The target was the BRCT domain of DNA ligase from Ehrlichia canis.

Target sequence: SHLSLLHGKTIVFTGELSNMSRHEAKTKSETAGAKVSSSLSKNTDFLIVGNNPGSKYKKAQSLNIQILTEDLWLQYISPNTNEN

Starting minibinder sequence: MSKEEILKKLREIRKKLEEERKKLSEEIRRYEDIQDLSQDIWEELKEEGYEKAAKEMKELLKEVGKQWIVVSDEAFAVGKAIEKVNRIIKEVQ

Computed backbone of the complex, before any changes:
Amino acid sequence: SHLSLLHGKTIVFTGELSNMSRHEAKTKSETAGAKVSSSLSKNTDFLIVGNNPGSKYKKAQSLNIQILTEDLWLQYISPNTNEN
Amino acid sequence: MSKEEILKKLREIRKKLEEERKKLSEEIRRYEDIQDLSQDIWEELKEEGYEKAAKEMKELLKEVGKQWIVVSDEAFAVGKAIEKVNRIIKEVQ
């Protein structure tokens, strides 16, 4: 009934996540209705930035792709984590 | 074994795990570089009309992405192991 802000969005991760494994992050994002891609493109809606991001960070800026911190992404997929 | 010898060995374990974490972080960076280059080449192949090569490059991107996830998961697990060693050191102290 309630759709996450990531529903229908294409996202890409960069860097190292602090809160969960990459596999868990991919799974949670897909459960929230997002498409998780390994590569940035003009169709990417969000770049999710963990620690020590690589060149994807600069590429996202040049393509005007919105950048989300890991913590903000976590809020978008599970704004109230008490149930999960 | 004495308390001090136990602590010395625990610190040695922590140091080795920290070295492994650093290696994995470097490997994650290298896979991201490969992904970025592969994406750029895939886009060029598509624009130039190399349809078969573009399809093969897309498959390469999928495989590199799988390896990136594997290495990222390993790095996370090593981080959790370091946290556990730190807790053990505090308990022994």
């Amino acid at each position: 009934s309630h759709l996450s802000l990531l529903h229908g969005k294409t996202i890409v991760f960069t860097g190292e996540l602090s809160n969960m494994s990459r596999h868990e992050a991919k799974t949670k994002s897909e459960t929230a209705g997002a498409k998780v891609s390994s590569s940035l493109s003009k169709n990417t809606d969000f770049l999710i930035v963990g620690n020590n991001p690589g060149s994807k960070y600069k590429k996202a800026q040049s393509l005007n792709i919105q950048i989300l911190t890991e913590d903000l992404w976590l809020q978008y997929i599970s704004p109230n984590t008490n149930e999960n | 074994m004495s308390k001090e010898e136990i602590l010395k060995k625990l610190r040695e374990i922590r140091k080795k795990l920290e070295e492994e974490r650093k290696k994995l972080s470097e490997e994650i960076r290298r896979y991201e570089d490969i992904q970025d280059l592969s994406q750029d080449i895939w886009e060029e192949l598509k624009e130039e009309g190399y349809e078969k090569a573009a399809k093969e490059m897309k498959e390469l991107l999928k495989e590199v992405g799988k390896q990136w996830i594997v290495v990222s998961d390993e790095a996370f697990a090593v981080g959790k192991a370091i946290e556990k060693v730190n807790r053990i050191i505090k308990e022994v102290q």

All structures and binding effects described here were computed, not measured.

The first variant changed serine 25 to asparagine and isoleucine 69 to tryptophan. Computed against the template (the best design so far, here the starting binder), it was strongly negative for binding. Ser25, in helix 1, had hydrogen-bonded to target Glu16, while Ile69, in helix 2, had rested against target Arg22 and His23. The variant could not be placed reliably on the target, so its contacts were unknown.

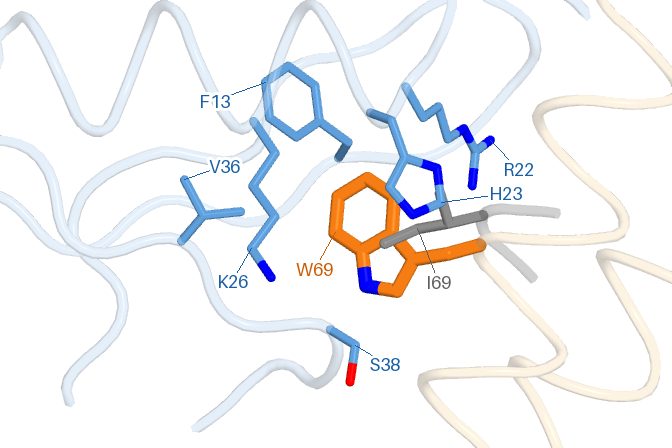
Isoleucine 69 (gray) to tryptophan (orange), with target residues including Arg22 and His23 in blue. Dashes in these pictures mark polar contacts in a single prediction; the text follows the consensus of the predictions, so the two can differ.

When glutamate 32 was changed to aspartate and isoleucine 69 to methionine, predicted affinity fell. Glu32 had hydrogen-bonded to target Thr14 and the backbone of Gly15. A shorter acid may not have reached them, although no dependable structure emerged to show this.

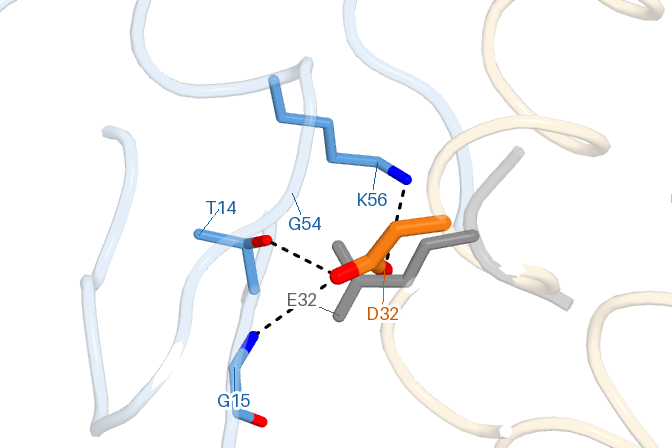
Glutamate 32 to aspartate, near target Thr14 and Gly15.

A variant combining glutamate 32 to arginine, glutamate 43 to aspartate and phenylalanine 76 to glycine showed a large predicted loss in affinity. Its placement was uncertain. Glu43 had only grazed target Leu40, so likelier causes were the charge reversal at 32 and removal of the ring that had covered target Asn19, Met20 and Ser21.

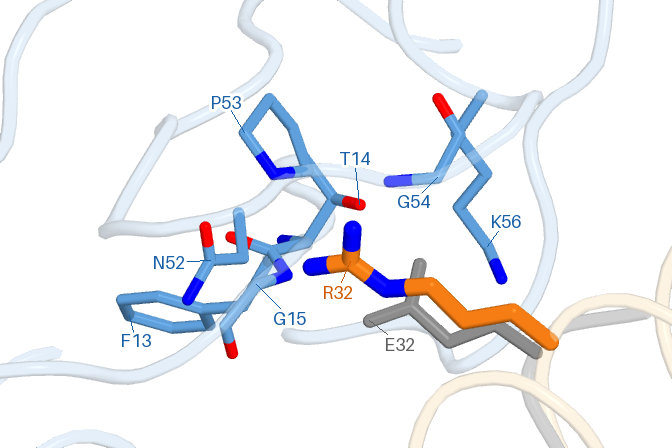
Glutamate 32 to arginine, overlaid on the template's pose near target Thr14 and Gly15.

Scoring of glutamine 35 to tyrosine with aspartate 36 to tryptophan placed predicted binding far below the template's. Gln35 had hydrogen-bonded to target Lys56, while Asp36 had formed a salt bridge with that lysine and a hydrogen bond with target Ser55. Two large rings may have crowded this patch, but the complex was unresolved.

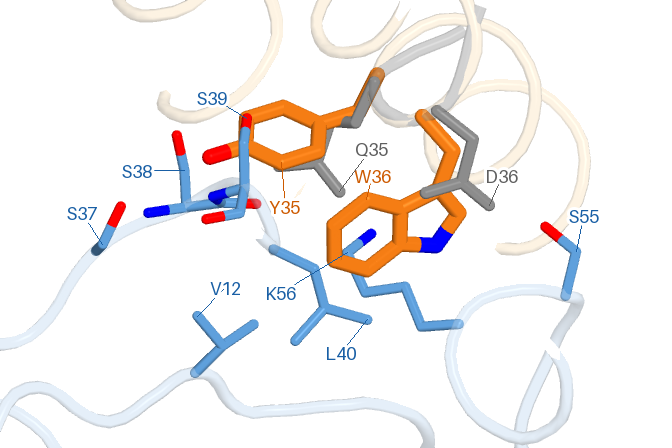
Glutamine 35 to tyrosine and aspartate 36 to tryptophan, overlaid on the template's pose near target Ser55 and Lys56.

Applied to the template, glutamate 32 to glutamine with aspartate 73 to proline strongly disfavored predicted binding. No reliable arrangement emerged. Asp73 had hydrogen-bonded to the backbone of target Arg22 and His23. Proline's side chain cannot do that, and it also tends to disrupt helices.

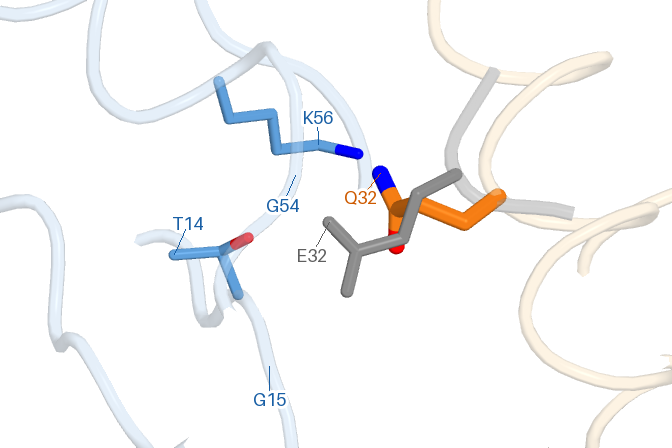
Glutamate 32 to glutamine, overlaid on the template's pose near target Thr14 and Gly15.

Computed against the template, serine 25 to lysine with glutamine 35 to aspartate was strongly negative for binding. The original residues had hydrogen-bonded to target Glu16 and Lys56, respectively. The new charges looked complementary to those partners, and without a trustworthy structure the loss went unexplained.

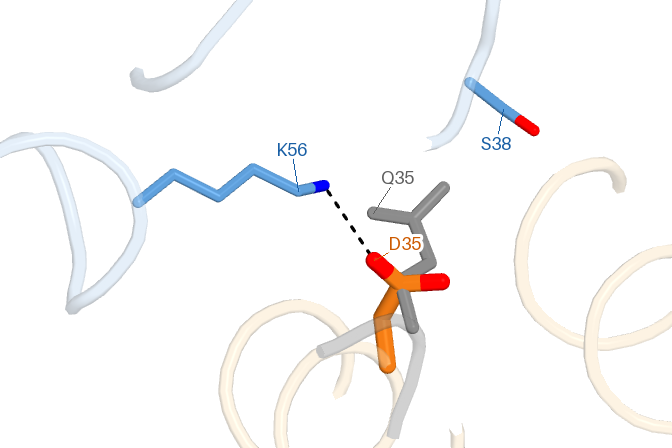
Glutamine 35 to aspartate, near target Ser38 and Lys56.

When isoleucine 28 was changed to lysine and phenylalanine 76 to tyrosine, predicted affinity fell sharply. Ile28 had lain against target Glu16, and Phe76 against the target's Asn19 loop. The variant's contacts were uncertain, and neither mutation could be singled out.

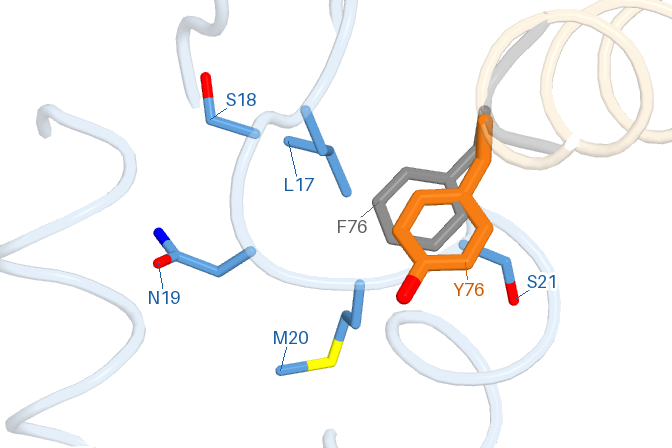
Phenylalanine 76 to tyrosine, overlaid on the template's pose near target Asn19, Met20 and Ser21.

The variant pairing isoleucine 28 to leucine with glutamine 35 to phenylalanine showed a large predicted loss in affinity. It lacked a convincing pose. Leucine reshaped the side chain beside target Glu16, and phenylalanine could not supply glutamine's hydrogen bond to target Lys56; either may have mattered.

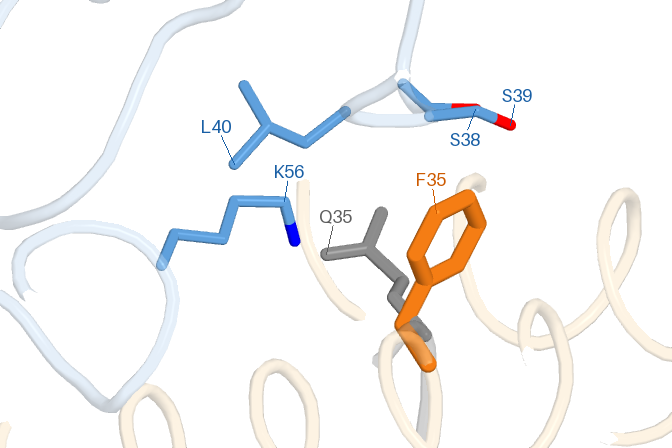
Glutamine 35 to phenylalanine, near target Ser38, Ser39 and Lys56.

Scoring of aspartate 36 to lysine, glutamine 39 to serine and isoleucine 69 to tyrosine together put predicted binding far below the template's. Binder Gln39 had hydrogen-bonded to target Ser39. Shortening it may have hurt, as may a positive charge facing target Lys56 or a ring beside target Arg22, but the model was too uncertain to tell.

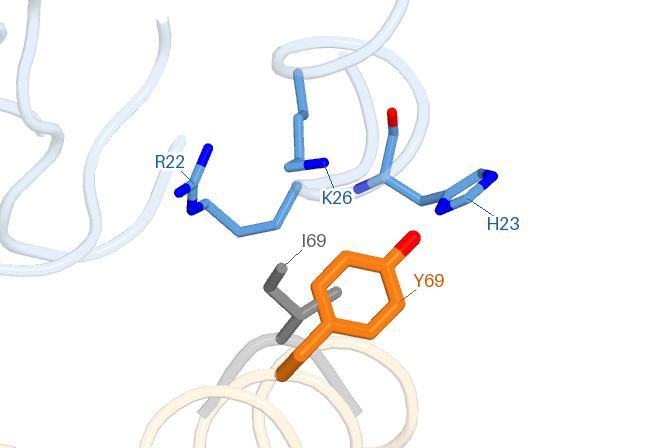
Isoleucine 69 to tyrosine, overlaid on the template's pose near target Arg22, His23 and Lys26.

Applied to the template, aspartate 33 to serine with glutamine 35 to phenylalanine strongly disfavored predicted binding. Asp33 had only brushed target Ser55, so suspicion fell on the ring at 35, though no clear structure supported this. The starting binder remained the template.

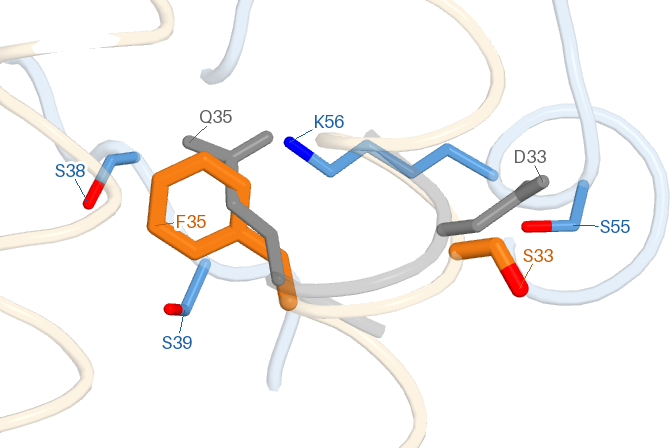
Aspartate 33 to serine and glutamine 35 to phenylalanine, near target Ser55 and Lys56.

Computed against the template, glutamine 35 to aspartate with aspartate 36 to valine was strongly positive for binding, and this variant became the template. Asp35 hydrogen-bonded to target Ser39, which binder Gln39 released. Val36 traded aspartate's polar bonds for packing against target Ser55, Lys56 and Lys59, while binder Glu32 gained hydrogen bonds to target Gly54 and Ser55. Lysines have long hydrocarbon stems, which plausibly suited a compact nonpolar neighbor, although valine's effect was not isolated.

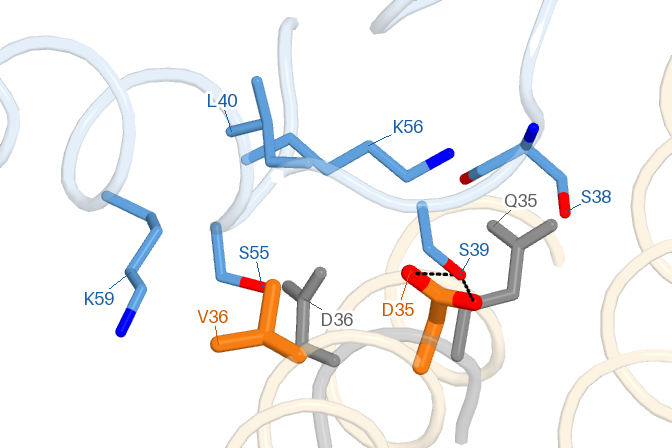
Glutamine 35 to aspartate and aspartate 36 to valine, near target Ser39, Ser55, Lys56 and Lys59.

When alanine 75 was changed to tryptophan, phenylalanine 76 to tyrosine and glycine 79 to histidine, predicted affinity rose, and all three mutations were kept. Trp75 lay against target Glu16, which alanine had scarcely reached, while binder Ile28 lost that contact. Tyr76 retained the ring's packing and added a hydrogen bond to the backbone of target Asn19. His79 only grazed target Ser18, so fuller coverage of this loop by the two aromatics was the likelier benefit.

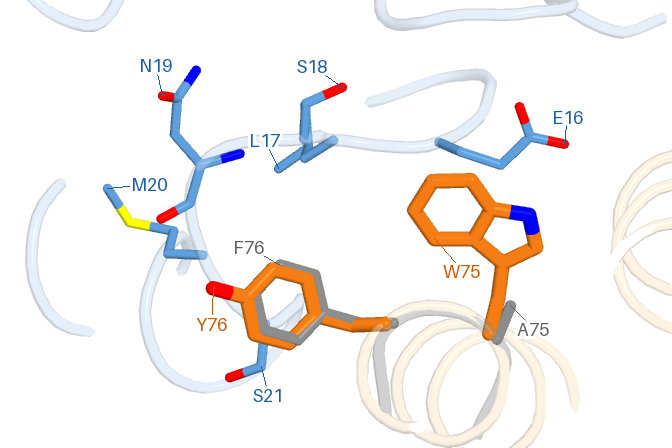
Alanine 75 to tryptophan and phenylalanine 76 to tyrosine, along target Glu16 through Ser21.

The variant pairing arginine 29 to leucine with tyrosine 76 to arginine showed a large predicted loss in affinity. Leu29 only skimmed target Gly54, where arginine had packed. Arg76 hydrogen-bonded to the backbone of target Ser18 and Asn19 but no longer covered Ser21, and binder Asp73 lost its bond to target His23. New hydrogen bonds apparently did not offset these losses.

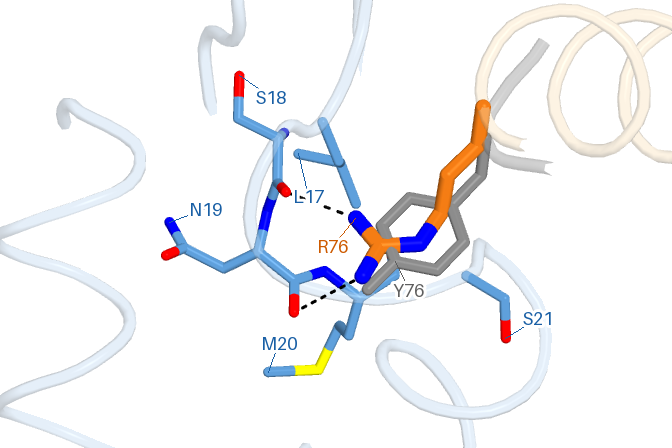
Tyrosine 76 to arginine, along target Leu17 through Ser21.

Scoring of aspartate 35 to glutamine with histidine 79 to leucine placed predicted binding above the template's, and both mutations were carried forward. The restored Gln35 exchanged aspartate's bond to target Ser39 for bonds to target Lys56 and the Ser38 backbone, perhaps through its longer reach. Leu79, like histidine, hardly met the target. Elsewhere, binder Trp68 gained contact with target Ser38 and binder Ser72 bonded to target Arg22, while binder Glu32 let go of target Gly54.

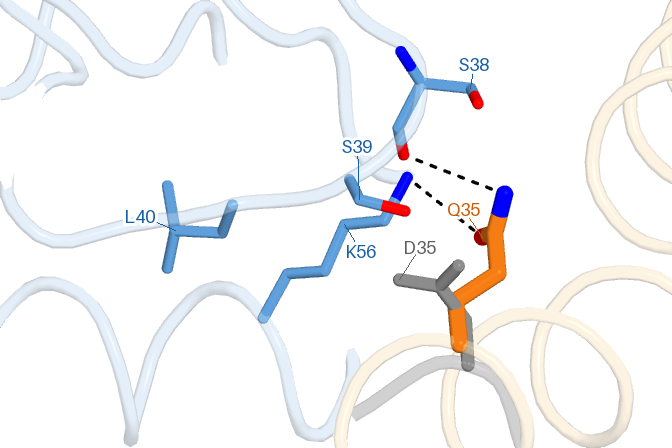
Aspartate 35 to glutamine, near target Ser38, Ser39 and Lys56.

Applied to the template, valine 36 to tyrosine with glutamine 39 to tryptophan strongly disfavored predicted binding. Val36 had nestled among target Ser55, Lys56 and Lys59, whereas Gln39 had made only glancing contact. Excess bulk was a plausible cause, but the variant's pose was unreliable.

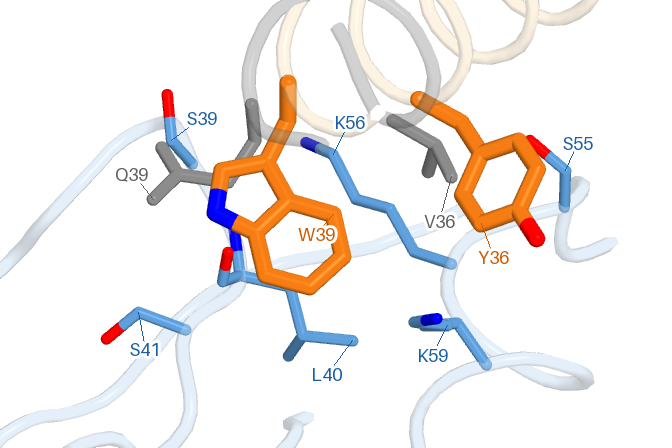
Valine 36 to tyrosine and glutamine 39 to tryptophan, near target Ser41, Lys56 and Lys59.

Computed against the template, glutamine 39 to tryptophan with tryptophan 75 to isoleucine was strongly negative for binding. Trp39 reached target Ser41, and Ile75 still contacted target Glu16. Despite gains elsewhere, including a salt bridge from binder Arg21 to that glutamate, binder Gln35, Trp68 and Ser72 each lost a contact, suggesting a shift to a poorer fit.

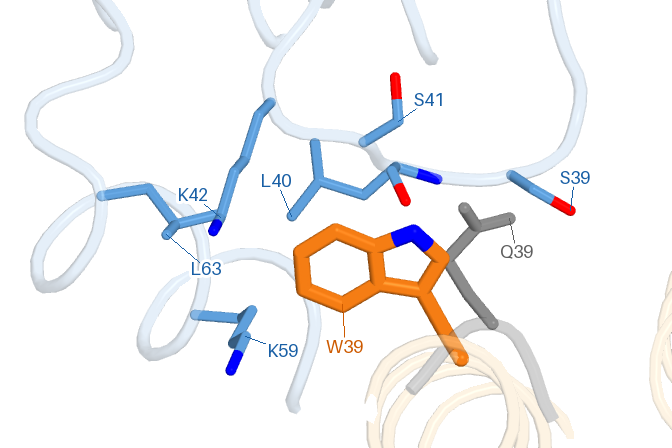
Glutamine 39 to tryptophan, near target Ser39, Leu40 and Ser41.

When glutamate 32 was changed to asparagine and tyrosine 76 to histidine, predicted affinity fell steeply. The smaller side chains may have fallen short of their former partners, target Thr14 and Gly15 for one and target Asn19 for the other, though the new contacts could not be established.

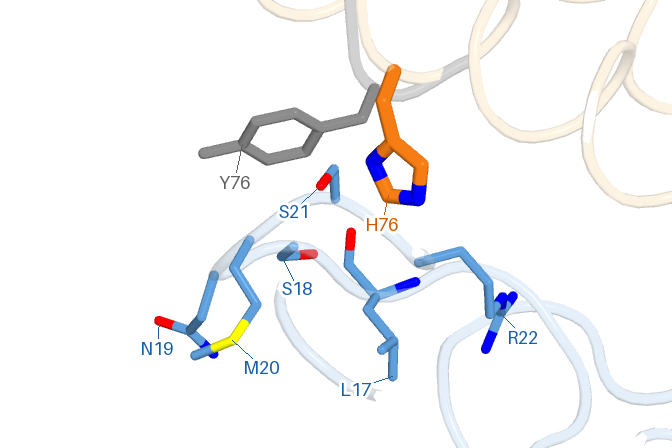
Tyrosine 76 to histidine, overlaid on the template's pose near target Asn19, Met20 and Ser21.

The variant pairing aspartate 73 to leucine with tyrosine 76 to phenylalanine showed a large predicted loss in affinity. It gave no credible complex. Both mutations removed groups that had hydrogen-bonded to the target's backbone, at Arg22, His23 and Asn19, which probably contributed.

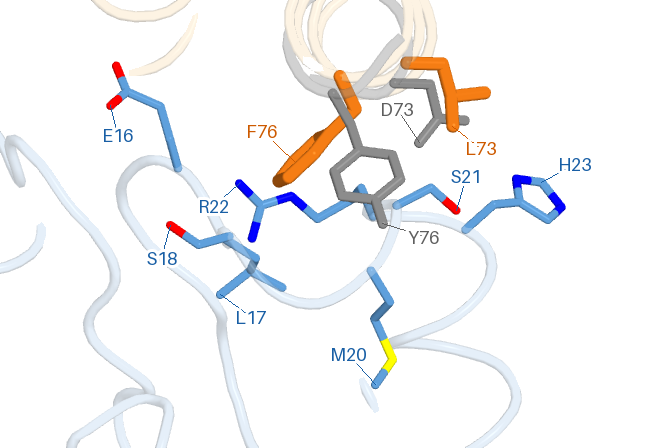
Aspartate 73 to leucine and tyrosine 76 to phenylalanine, overlaid on the template's pose near target Met20 through His23.

The best design, predicted to bind far better than the start, carried aspartate 36 to valine, alanine 75 to tryptophan, phenylalanine 76 to tyrosine and glycine 79 to leucine. Its interface was modelled with confidence.

Final sequence: MSKEEILKKLREIRKKLEEERKKLSEEIRRYEDIQVLSQDIWEELKEEGYEKAAKEMKELLKEVGKQWIVVSDEWYAVLKAIEKVNRIIKEVQ

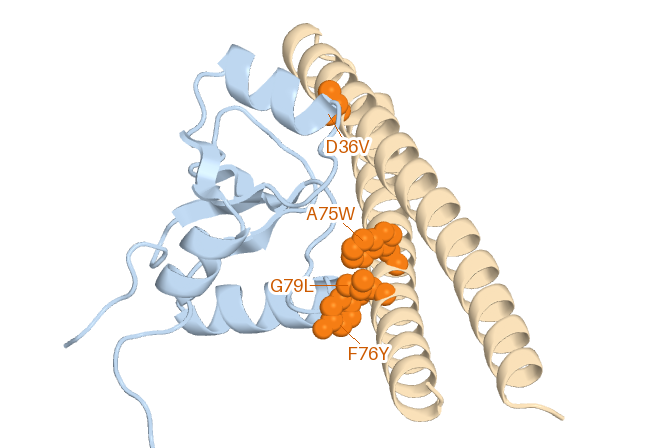
The final complex, with the target pale blue, the binder pale orange and side chains that differ from the start as orange spheres.

On binder helix 1, the predictions favored glutamate at 32 to bond with target Thr14 and Gly15, glutamine at 35 to reach target Ser38 and Lys56, and a compact valine at 36 against target Lys56 and Lys59. Binder Ser25, Asp33 and Asp40 added polar links to target Glu16, Ser55 and Lys59, respectively.

On helix 2, they favored Trp68, Ile69 and Ser72 around target Arg22, aspartate at 73 to bond with the target's backbone, and the aromatic pair Trp75 and Tyr76 over the target loop from Glu16 to Ser21.

They disfavored variants that replaced binder Glu32, Ile69 or Asp73, put large rings at 35, 36 or 39, or placed glycine, arginine or histidine at 76. Because every variant combined mutations, these preferences for individual positions remained inferences.